# Editing an antibody Fv against transthyretin-like protein 5

The target was transthyretin-like protein 5 from Caenorhabditis elegans.

Target sequence: LIGNTQSAGVRGKLICNGKPAVGVLVKLYDDDRGIDADDLMASGKTNGNGDFEISGHEDEVTPIDPKLNIYHDCNDGIKPCQRKFTIKIPDSYINKGKTVRNIYDAGVIQLAGSFPGEGRDCLH

Starting Fv, numbered sequentially along each chain: VH: QVQLVQSGAEVKKPGASVKVSCKASGYKFALHKMHWVRQAPGQGLEWMGYIDLQDGDTKYNEKFKGKATMTSDTSASTAYMELSSLRSDDTAVYYCARASDEDHGFHYWGQGTTVTVSS VL: DIVMTQSPSTLSASVGDRVTITCKASQSVDKYLAWYQQKPGKAPKLLISDANKLQSGVPSRFSGSGSGTEFTLTISSLQPDDFATYFCQQVEILPLTFGQGTKLEIK

Computed backbone of the complex, before any changes:
């Protein structure tokens, strides 16, 4: 083994203007992995209630640095590329091994607002 | 290590079709999008579209709607692009490409597949 | 579609030169601009993302700048390995579009 298997999980509910935000892409990344390594740990979409729960694992010699990217179209009109923002997963929610014991609850997130560091995405 | 390995060169007659494959390794294939880019001889690069490998959803550059069909086989970690009703101006190198993990650019490319359409 | 126009189309330079390639977008693409290097018979290689973010493993002599509609790629001290064709690409709006390319040749 080159590194130690580590895992993280995250759940939440996404709403847009009071309604469930359905089919919203969420991706869990391990930030700052080396070039040619896949930083993506998990990917999913919100269900009919706007809920998501995803978890993933990576093998790495140093602690992983998990974060969640959310790609959505709330208040975005007909623009083809999505709004994107990031939530850092606290270090206390990093698990040894492939099994996620403590899932980070991101709570209910109102997508209609704006978020620090928000950008756009056509590629992911 | 992420790798994209494409099928070999093809020589076709006008009116035929061709299916180019792009076999991925070193990452969680089904969680990403696969993009396709073409380069005609001596020309620049043109984005053709993508397939979302998680659910099979596609987005095509309007220029290539009706010409290109993007599909996948997740169990084989392989994306496909089929070109139909080939014409001589479909002669090009076709690349598959994957975006960087979080950056806004294509870090990962297949080696390219040359498709030649000649009468 | 956003038209990306590169200049010059061909650039002749010597090892050690400082070279600059420009890319103009027909409308604002904010920071969502990438630069690629391509050698004959090879796939493009990503050099710069987000207008100025140098990719891991790319020599520090490469840099990018600009936002909105005008962008530049600079090679501060040209090396033999840098003779290639360079493309810009906007990634803000679908369809994604590339510049027509700039061929950097040895003088």
């Amino acid at each position: 083994l080159i590194g130690n298997t580590q895992s993280a999980g995250v759940r939440g509910k996404l709403i847009c203007n009071g309604k469930p935000a359905v089919g919203v892409l969420v991706k869990l990344y391990d930030d700052d992995r080396g070039i040619d390594a896949d930083d993506l740990m998990a990917s999913g979409k919100t269900n009919g209630n706007g809920d998501f729960e995803i978890s993933g694992h990576e093998d790495e010699v140093t602690p992983i640095d998990p974060k969640l990217n959310i790609y959505h179209d709330c208040n975005d009109g007909i623009k083809p590329c999505q709004r994107k923002f990031t939530i850092k997963i606290p270090d206390s929610y990093i698990n040894k091994g492939k099994t996620v014991r403590n899932i980070y609850d991101a709570g209910v997130i109102q997508l209609a607002g704006s978020f620090p560091g928000e950008g756009r995405d056509c590629l992911h | 290590q992420v790798q994209l390995v494409q099928s070999g060169a093809e020589v076709k007659k006008p009116g035929a079709s061709v299916k180019v494959s792009c076999k991925a390794s070193g990452y969680k294939f089904a969680l990403h999008k696969m993009h396709w880019v073409r380069q005609a001889p001596g020309q620049g690069l043109e984005w053709m579209g993508y397939i979302d490998l998680q659910d099979g959803d596609t987005k095509y550059n309007e220029k290539f709607k009706g010409k290109a069909t993007m599909t996948s086989d997740t169990s084989a970690s392989t994306a496909y692009m089929e070109l139909s009703s080939l014409r001589s101006d479909d002669t090009a190198v076709y690349y598959c490409a994957r975006a960087s993990d979080e950056d806004h650019g294509f870090h990962y490319w297949g080696q390219g597949t040359t498709v030649t359409v000649s009468s | 579609d956003i038209v990306m126009t590169q200049s010059p189309s061909t650039l002749s330079a010597s090892v050690g030169d400082r070279v600059t390639i420009t890319c103009k977008a027909s409308q604002s693409v904010d920071k969502y601009l990438a630069w690629y290097q391509q050698k004959p018979g090879k796939a493009p290689k990503l050099l710069i993302s987000d207008a100025n973010k140098l990719q891991s493993g790319v020599p520090s002599r490469f840099s990018g700048s600009g936002s909105g509609t005008e962008f530049t790629l600079t090679i501060s001290s040209l090396q033999p390995d840098d003779f290639a064709t360079y493309f810009c690409q906007q990634v803000e709006i679908l369809p994604l579009t590339f510049g027509q390319g700039t061929k950097l040749e040895i003088k």

Every structure and binding outcome described here was predicted by computation, and none was measured.

## Trial 1: VH S100R

VH S100R, in CDR-H3, was predicted to weaken binding. The serine had made a backbone hydrogen bond with target H124, whereas the arginine variant could not be placed reliably on the target. Perhaps the long side chain lacked room. The edit was dropped.

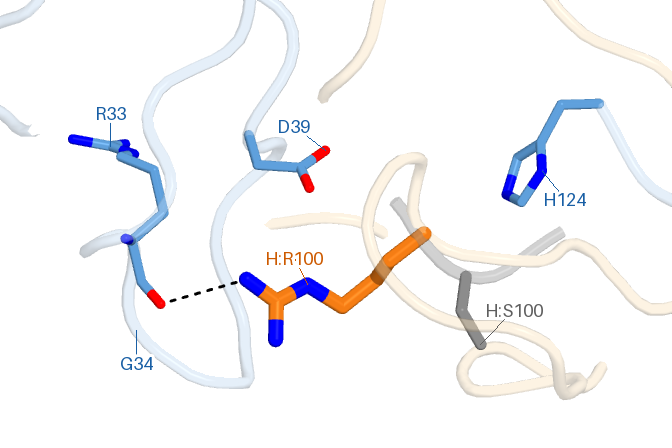
VH S100R, with the old side chain gray, the new one orange and target R33, G34, D39 and H124 blue. The close-ups each come from a single predicted structure, whose polar contacts are dashed; a bond that most other predictions lack is treated as absent in the text.

## Trial 2: VH K28L

The CDR-H1 edit VH K28L was predicted to impair binding severely and was discarded. Lysine had formed a salt bridge with target E58, hydrogen-bonded with target D38 and L40, and rested against target M41. Leucine left the binding mode uncertain, suggesting that this acidic patch favored a positive charge.

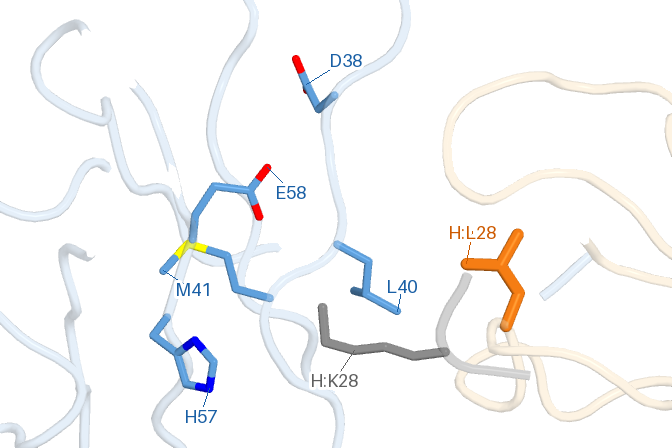
VH K28L beside target D38, L40, M41 and E58.

## Trial 3: VH H107V

VH H107V, at the end of CDR-H3, was predicted to weaken binding. Histidine had leaned on target I35, and a shorter, branched valine may have fitted less well, though no dependable complex emerged to show this. The parent sequence stood.

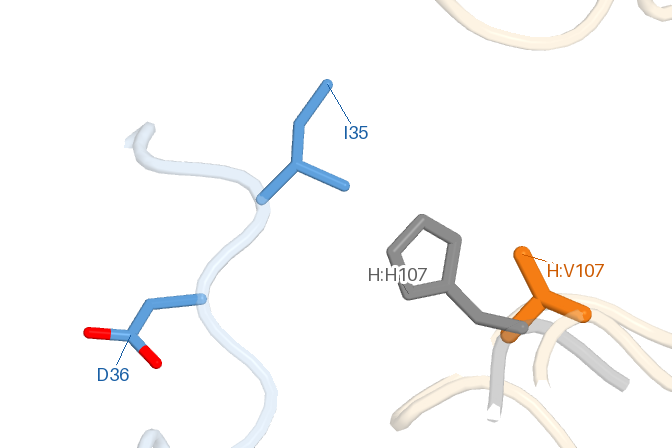
VH H107V near target I35 and D36.

## Trial 4: VH H104M

In the same loop, VH H104M was predicted to impair binding and was set aside. Histidine had hydrogen-bonded to the backbone of target R120. Methionine gave no trustworthy arrangement, possibly because a long nonpolar side chain suited these polar surroundings poorly.

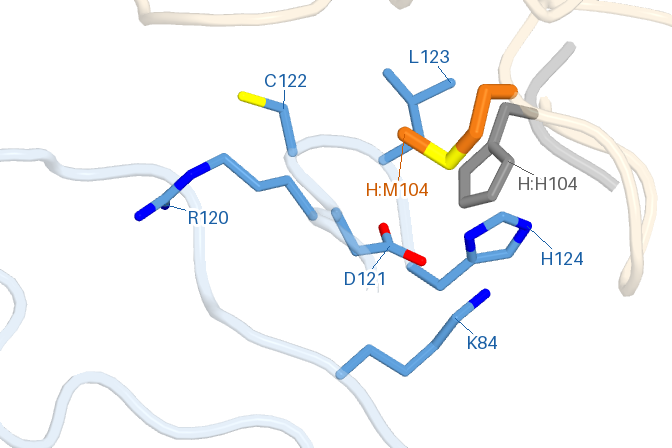
VH H104M with target K84 and R120 through H124.

## Trial 5: VH F106W

VH F106W, also in CDR-H3, was predicted to weaken binding sharply and was rejected. Phenylalanine had made hydrophobic contact with target L123. With tryptophan the complex was poorly defined, perhaps because the larger ring crowded a snug site.

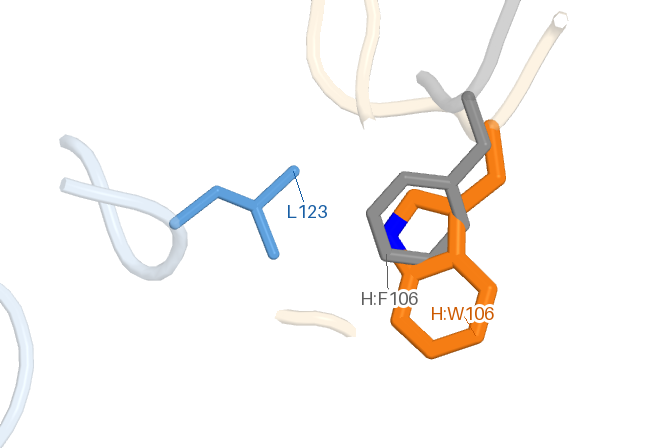
VH F106W next to target L123.

## Trial 6: VH D52W

In CDR-H2, VH D52W was predicted to impair binding greatly. Aspartate had only brushed target K45, and the tryptophan variant had no reliable placement. So light a contact hardly explained the loss, though added bulk and a missing negative charge were plausible causes. The parent sequence stayed unchanged.

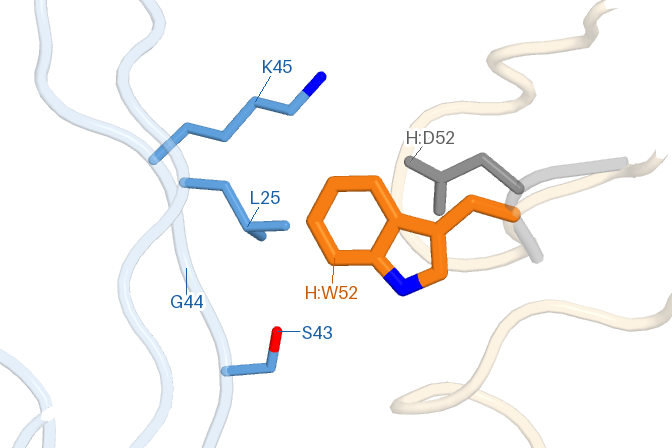
VH D52W with target L25, S43, G44 and K45.

## Trial 7: VH H104N and VL E92Y

Together, VH H104N in CDR-H3 and VL E92Y in CDR-L3 were predicted to strengthen binding greatly, and both entered the parent sequence. Asparagine gave up the hydrogen bond to target R120 and only grazed target D121, L123 and H124. Tyrosine settled against target R120, which glutamate had scarcely reached. Elsewhere, VH V2 lost its backbone hydrogen bond with target D36. An aromatic ring is a good partner for arginine, but neither edit was tried alone, so the credit belonged to the pair.

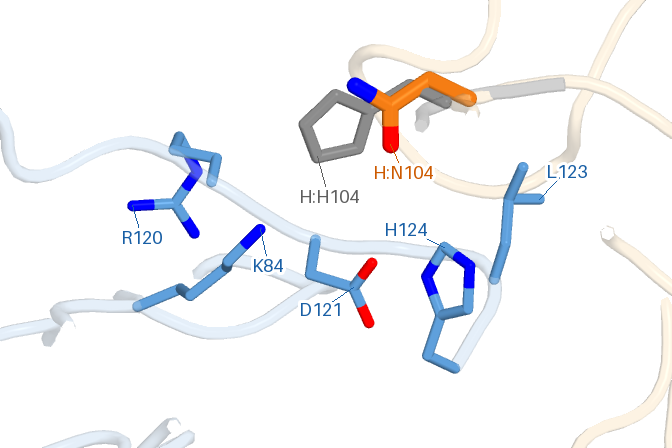
VH H104N with target K84, R120, D121, L123 and H124.

## Trial 8: VH Q54L

The CDR-H2 edit VH Q54L was predicted to improve binding and was kept. Glutamine had hydrogen-bonded to target S43, whereas leucine lay along the target strand at S43, G44 and K45. VH L31 also gained a backbone hydrogen bond with target S43, although VH K33 drew near the like-charged target K27. Covering the strand with a compact nonpolar group may have been worth more than the original polar contact.

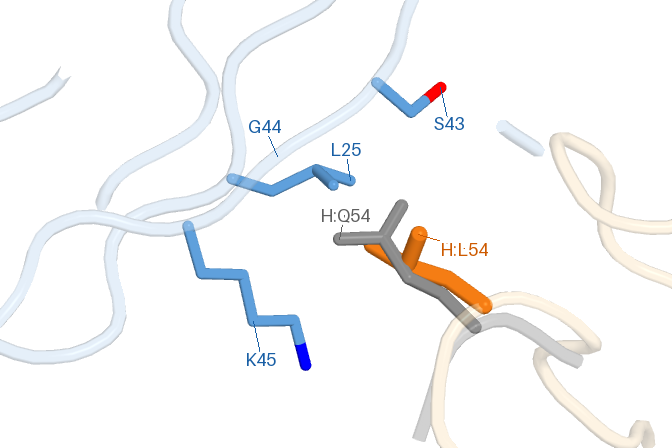
VH Q54L beside target L25, S43, G44 and K45.

## Trial 9: VH L54Y

At the same position, VH L54Y was predicted to weaken binding. Tyrosine still covered target S43 and G44 but no longer K45. VH L31 stopped packing against target S43, and VH D103 lost its backbone hydrogen bond with target H124. The bulky ring may have nudged the Fv out of position. Leucine remained.

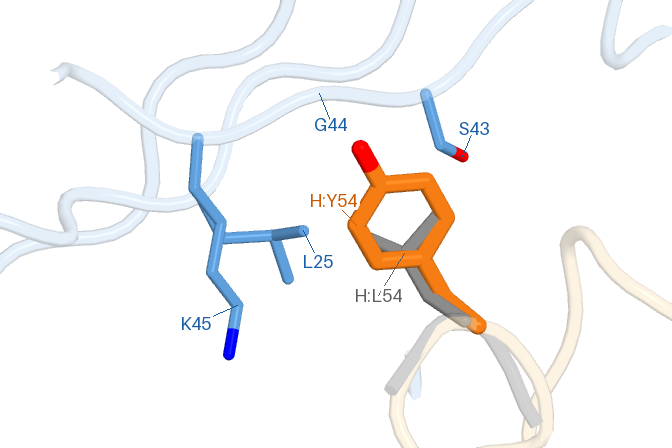
VH L54Y near target L25, S43, G44 and K45.

## Trial 10: VH D101F

VH D101F, in CDR-H3, was predicted to impair binding and was dropped. Aspartate had touched target Y29 and D39 and hydrogen-bonded to the latter's backbone, despite the nearby negative charges of target D38 and D39. Phenylalanine removed that repulsion and also reached target K27, L40, N69 and H124. However, the bond to target D39 disappeared, as did that between VH L31 and target S43. These polar links may have mattered more than broader packing.

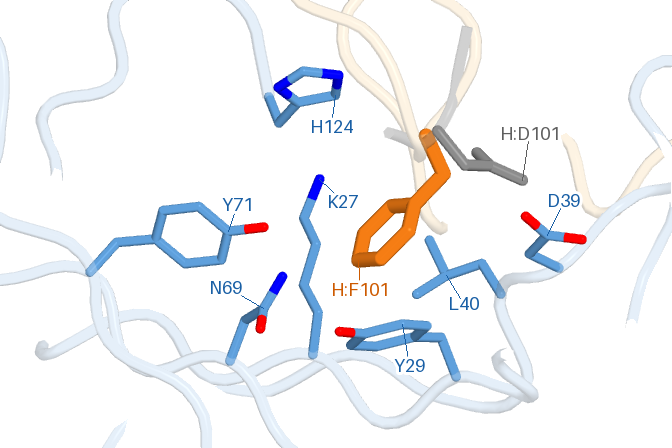
VH D101F among target K27, Y29, D39, L40, N69 and H124.

## Trial 11: VL L94Y

In CDR-L3, VL L94Y was predicted to strengthen binding and joined the parent sequence. Leucine had rested on target P80, C81 and C122. Tyrosine stayed against both cysteines, hydrogen-bonded to the backbone of target C122 and paired its own backbone with that of target K79. Its hydroxyl probably helped by adding a polar anchor that leucine could not supply. Farther away, VH D52 and D57 gained salt bridges with target K45.

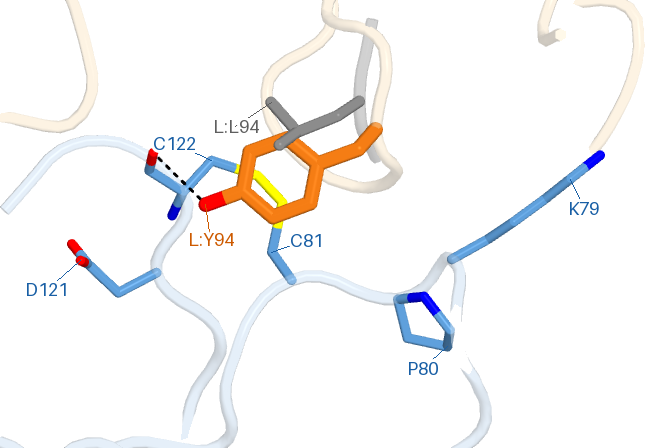
VL L94Y with target K79, P80, C81, D121 and C122.

## Trial 12: VH E102K

The CDR-H3 charge reversal VH E102K was predicted to leave binding about the same. Glutamate had sat near the like-charged target D31 and D39, while lysine formed salt bridges with target D31 and D38. Meanwhile, VH D57 lost its bridge to target K45, so gains and losses may have cancelled. The edit was not kept.

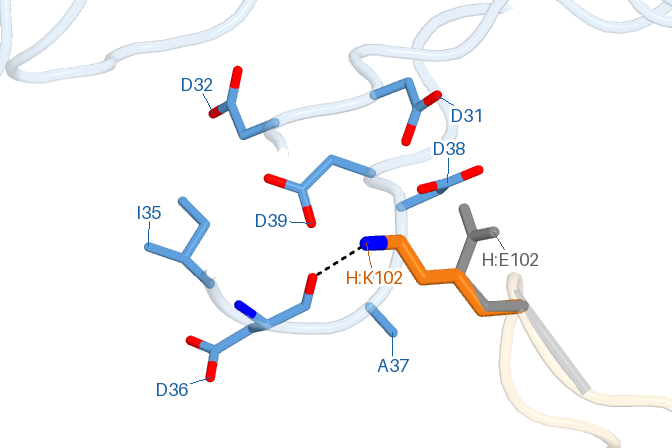
VH E102K beside target D31, D36, A37, D38 and D39.

## Trial 13: VH L54H and VH H107K

Combining VH L54H in CDR-H2 with VH H107K in CDR-H3 made little difference to predicted binding. VH H54 merely skimmed target S43 and G44, where leucine had packed, and VH K107 lost histidine's faint contact with target D36. New backbone hydrogen bonds from VH D101 to target Y29 and H124 may have compensated, but the two edits' effects could not be separated. Neither was carried forward.

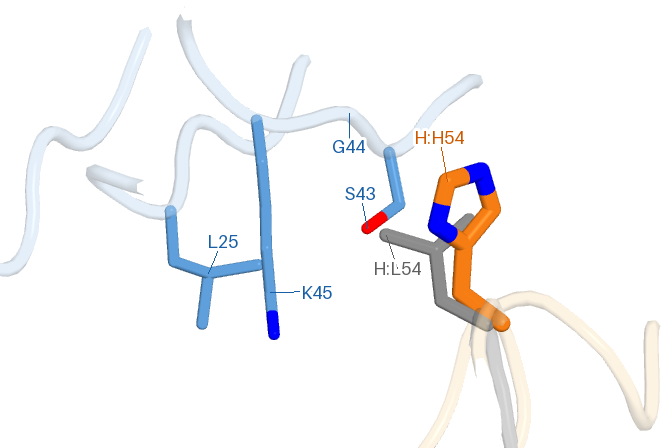
VH L54H with target L25, S43, G44 and K45.

## Trial 14: VH Y50I

VH Y50I, in CDR-H2, was predicted to weaken binding, so tyrosine stayed. Both side chains only grazed target C122, with isoleucine also brushing target L123, which explained little. VH L31 lost its contacts with target A42 and S43, hinting that tyrosine had supported the interface indirectly.

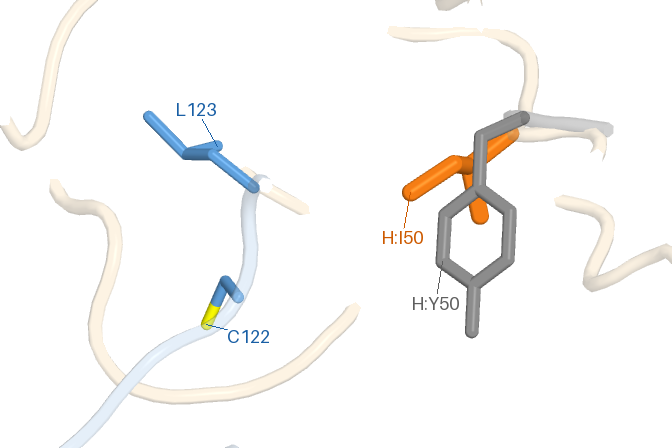
VH Y50I near target C122 and L123.

## Trial 15: VL I93Y

With the CDR-L3 edit VL I93Y, predicted binding was essentially unchanged. Isoleucine had lain against target K79, and tyrosine extended that contact to target P80, while VL V91 lost its packing against target C122. The position appeared to tolerate a ring without rewarding it, and the parent sequence kept isoleucine.

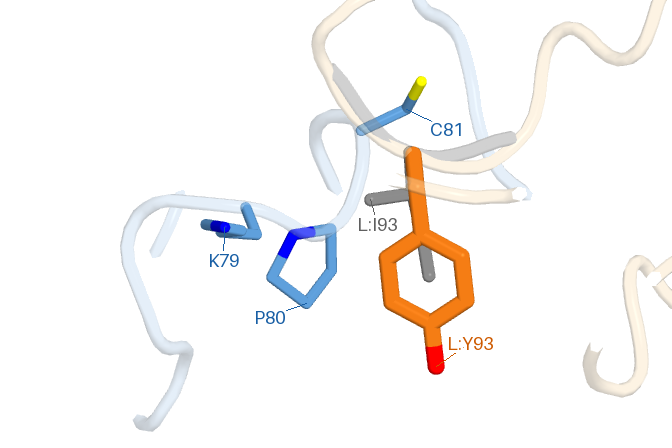
VL I93Y beside target K79, P80 and C81.

## Trial 16: VH H35V and VH S100Y

VH H35V in CDR-H1 and VH S100Y in CDR-H3 were jointly predicted to impair binding severely. Histidine had pressed against target L123 and hydrogen-bonded to its backbone, whereas valine made no lasting contact. Tyrosine exchanged serine's backbone bond with target H124 for bonds to target D36 and A37. A looser hold on the target's C-terminal end was a likely cause, though neither edit could be blamed alone. Both were discarded.

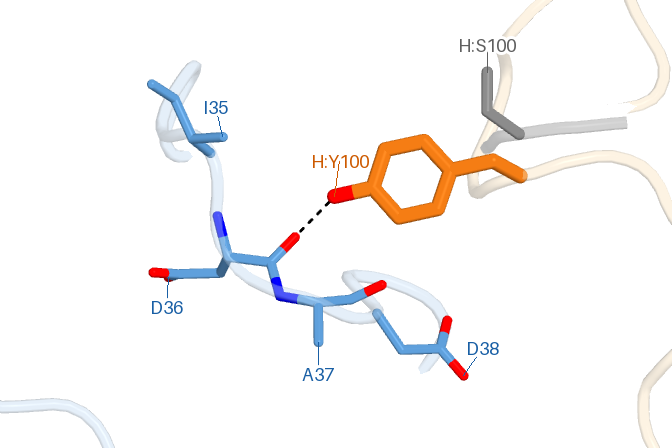
VH S100Y with target I35, D36, A37 and D38.

## Trial 17: VH D55Q

The CDR-H2 edit VH D55Q was predicted to weaken binding and was rejected. Glutamine still touched target K45 but could not keep aspartate's salt bridge, and VH D52 lost its bridge to the same lysine. Negative charge therefore seemed to matter here.

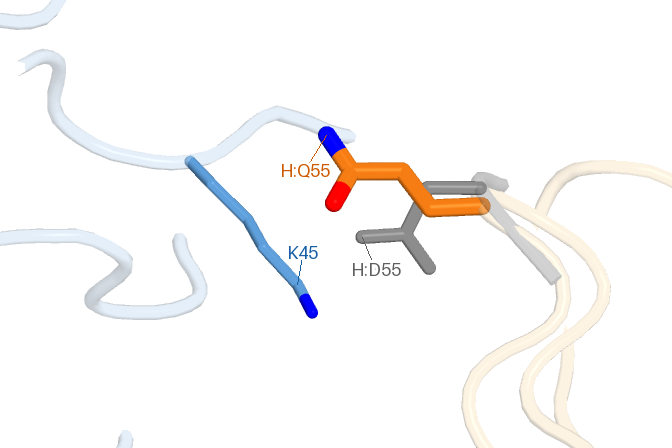
VH D55Q next to target K45.

## The final design

The best design was the parent sequence from trial 11, carrying VH Q54L, VH H104N, VL E92Y and VL L94Y. Together these edits were predicted to improve binding greatly over the start, and the interface was modelled with confidence.

Final Fv: VH: QVQLVQSGAEVKKPGASVKVSCKASGYKFALHKMHWVRQAPGQGLEWMGYIDLLDGDTKYNEKFKGKATMTSDTSASTAYMELSSLRSDDTAVYYCARASDEDNGFHYWGQGTTVTVSS VL: DIVMTQSPSTLSASVGDRVTITCKASQSVDKYLAWYQQKPGKAPKLLISDANKLQSGVPSRFSGSGSGTEFTLTISSLQPDDFATYFCQQVYIYPLTFGQGTKLEIK

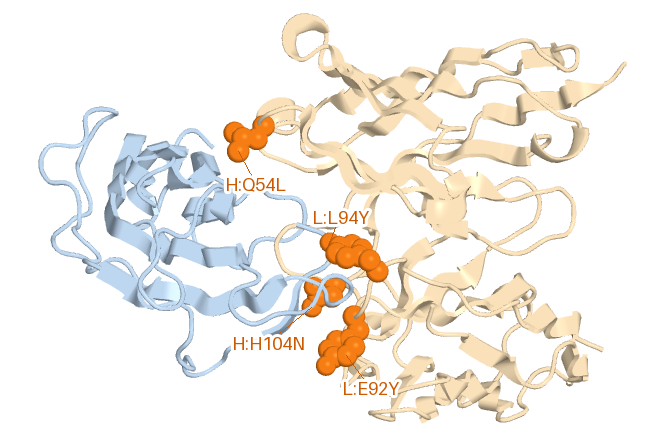
The final complex, with the target pale blue, the binder pale orange and side chains that differ from the start as orange spheres.

## What the predictions favored

The predictions favored a close hold on the target's C-terminal residues. VH H35 and F106 met target L123, while VH K33, S100 and D103 hydrogen-bonded with target H124. Alongside them, tyrosine at VL 94 combined packing with a hydrogen bond to target C122. Tyrosine at VL 92, against target R120, and a small polar asparagine at VH 104 were favored as a pair.

Elsewhere, the models preferred lysine at VH 28 facing target D38 and E58, and aspartates at VH 52 and 55, joined by VH D57, around target K45. At VH 54, a medium-sized nonpolar leucine suited the neighboring target strand better than glutamine or tyrosine.

The predictions argued against much larger side chains at VH 52, 100 and 106, against neutralizing VH 28 or 55, and against the nonpolar replacements tried at VH 50, 101, 104 and 107. Extra contacts or better local charge matching did not ensure stronger predicted binding, so an edit was best judged by what it did to the whole interface.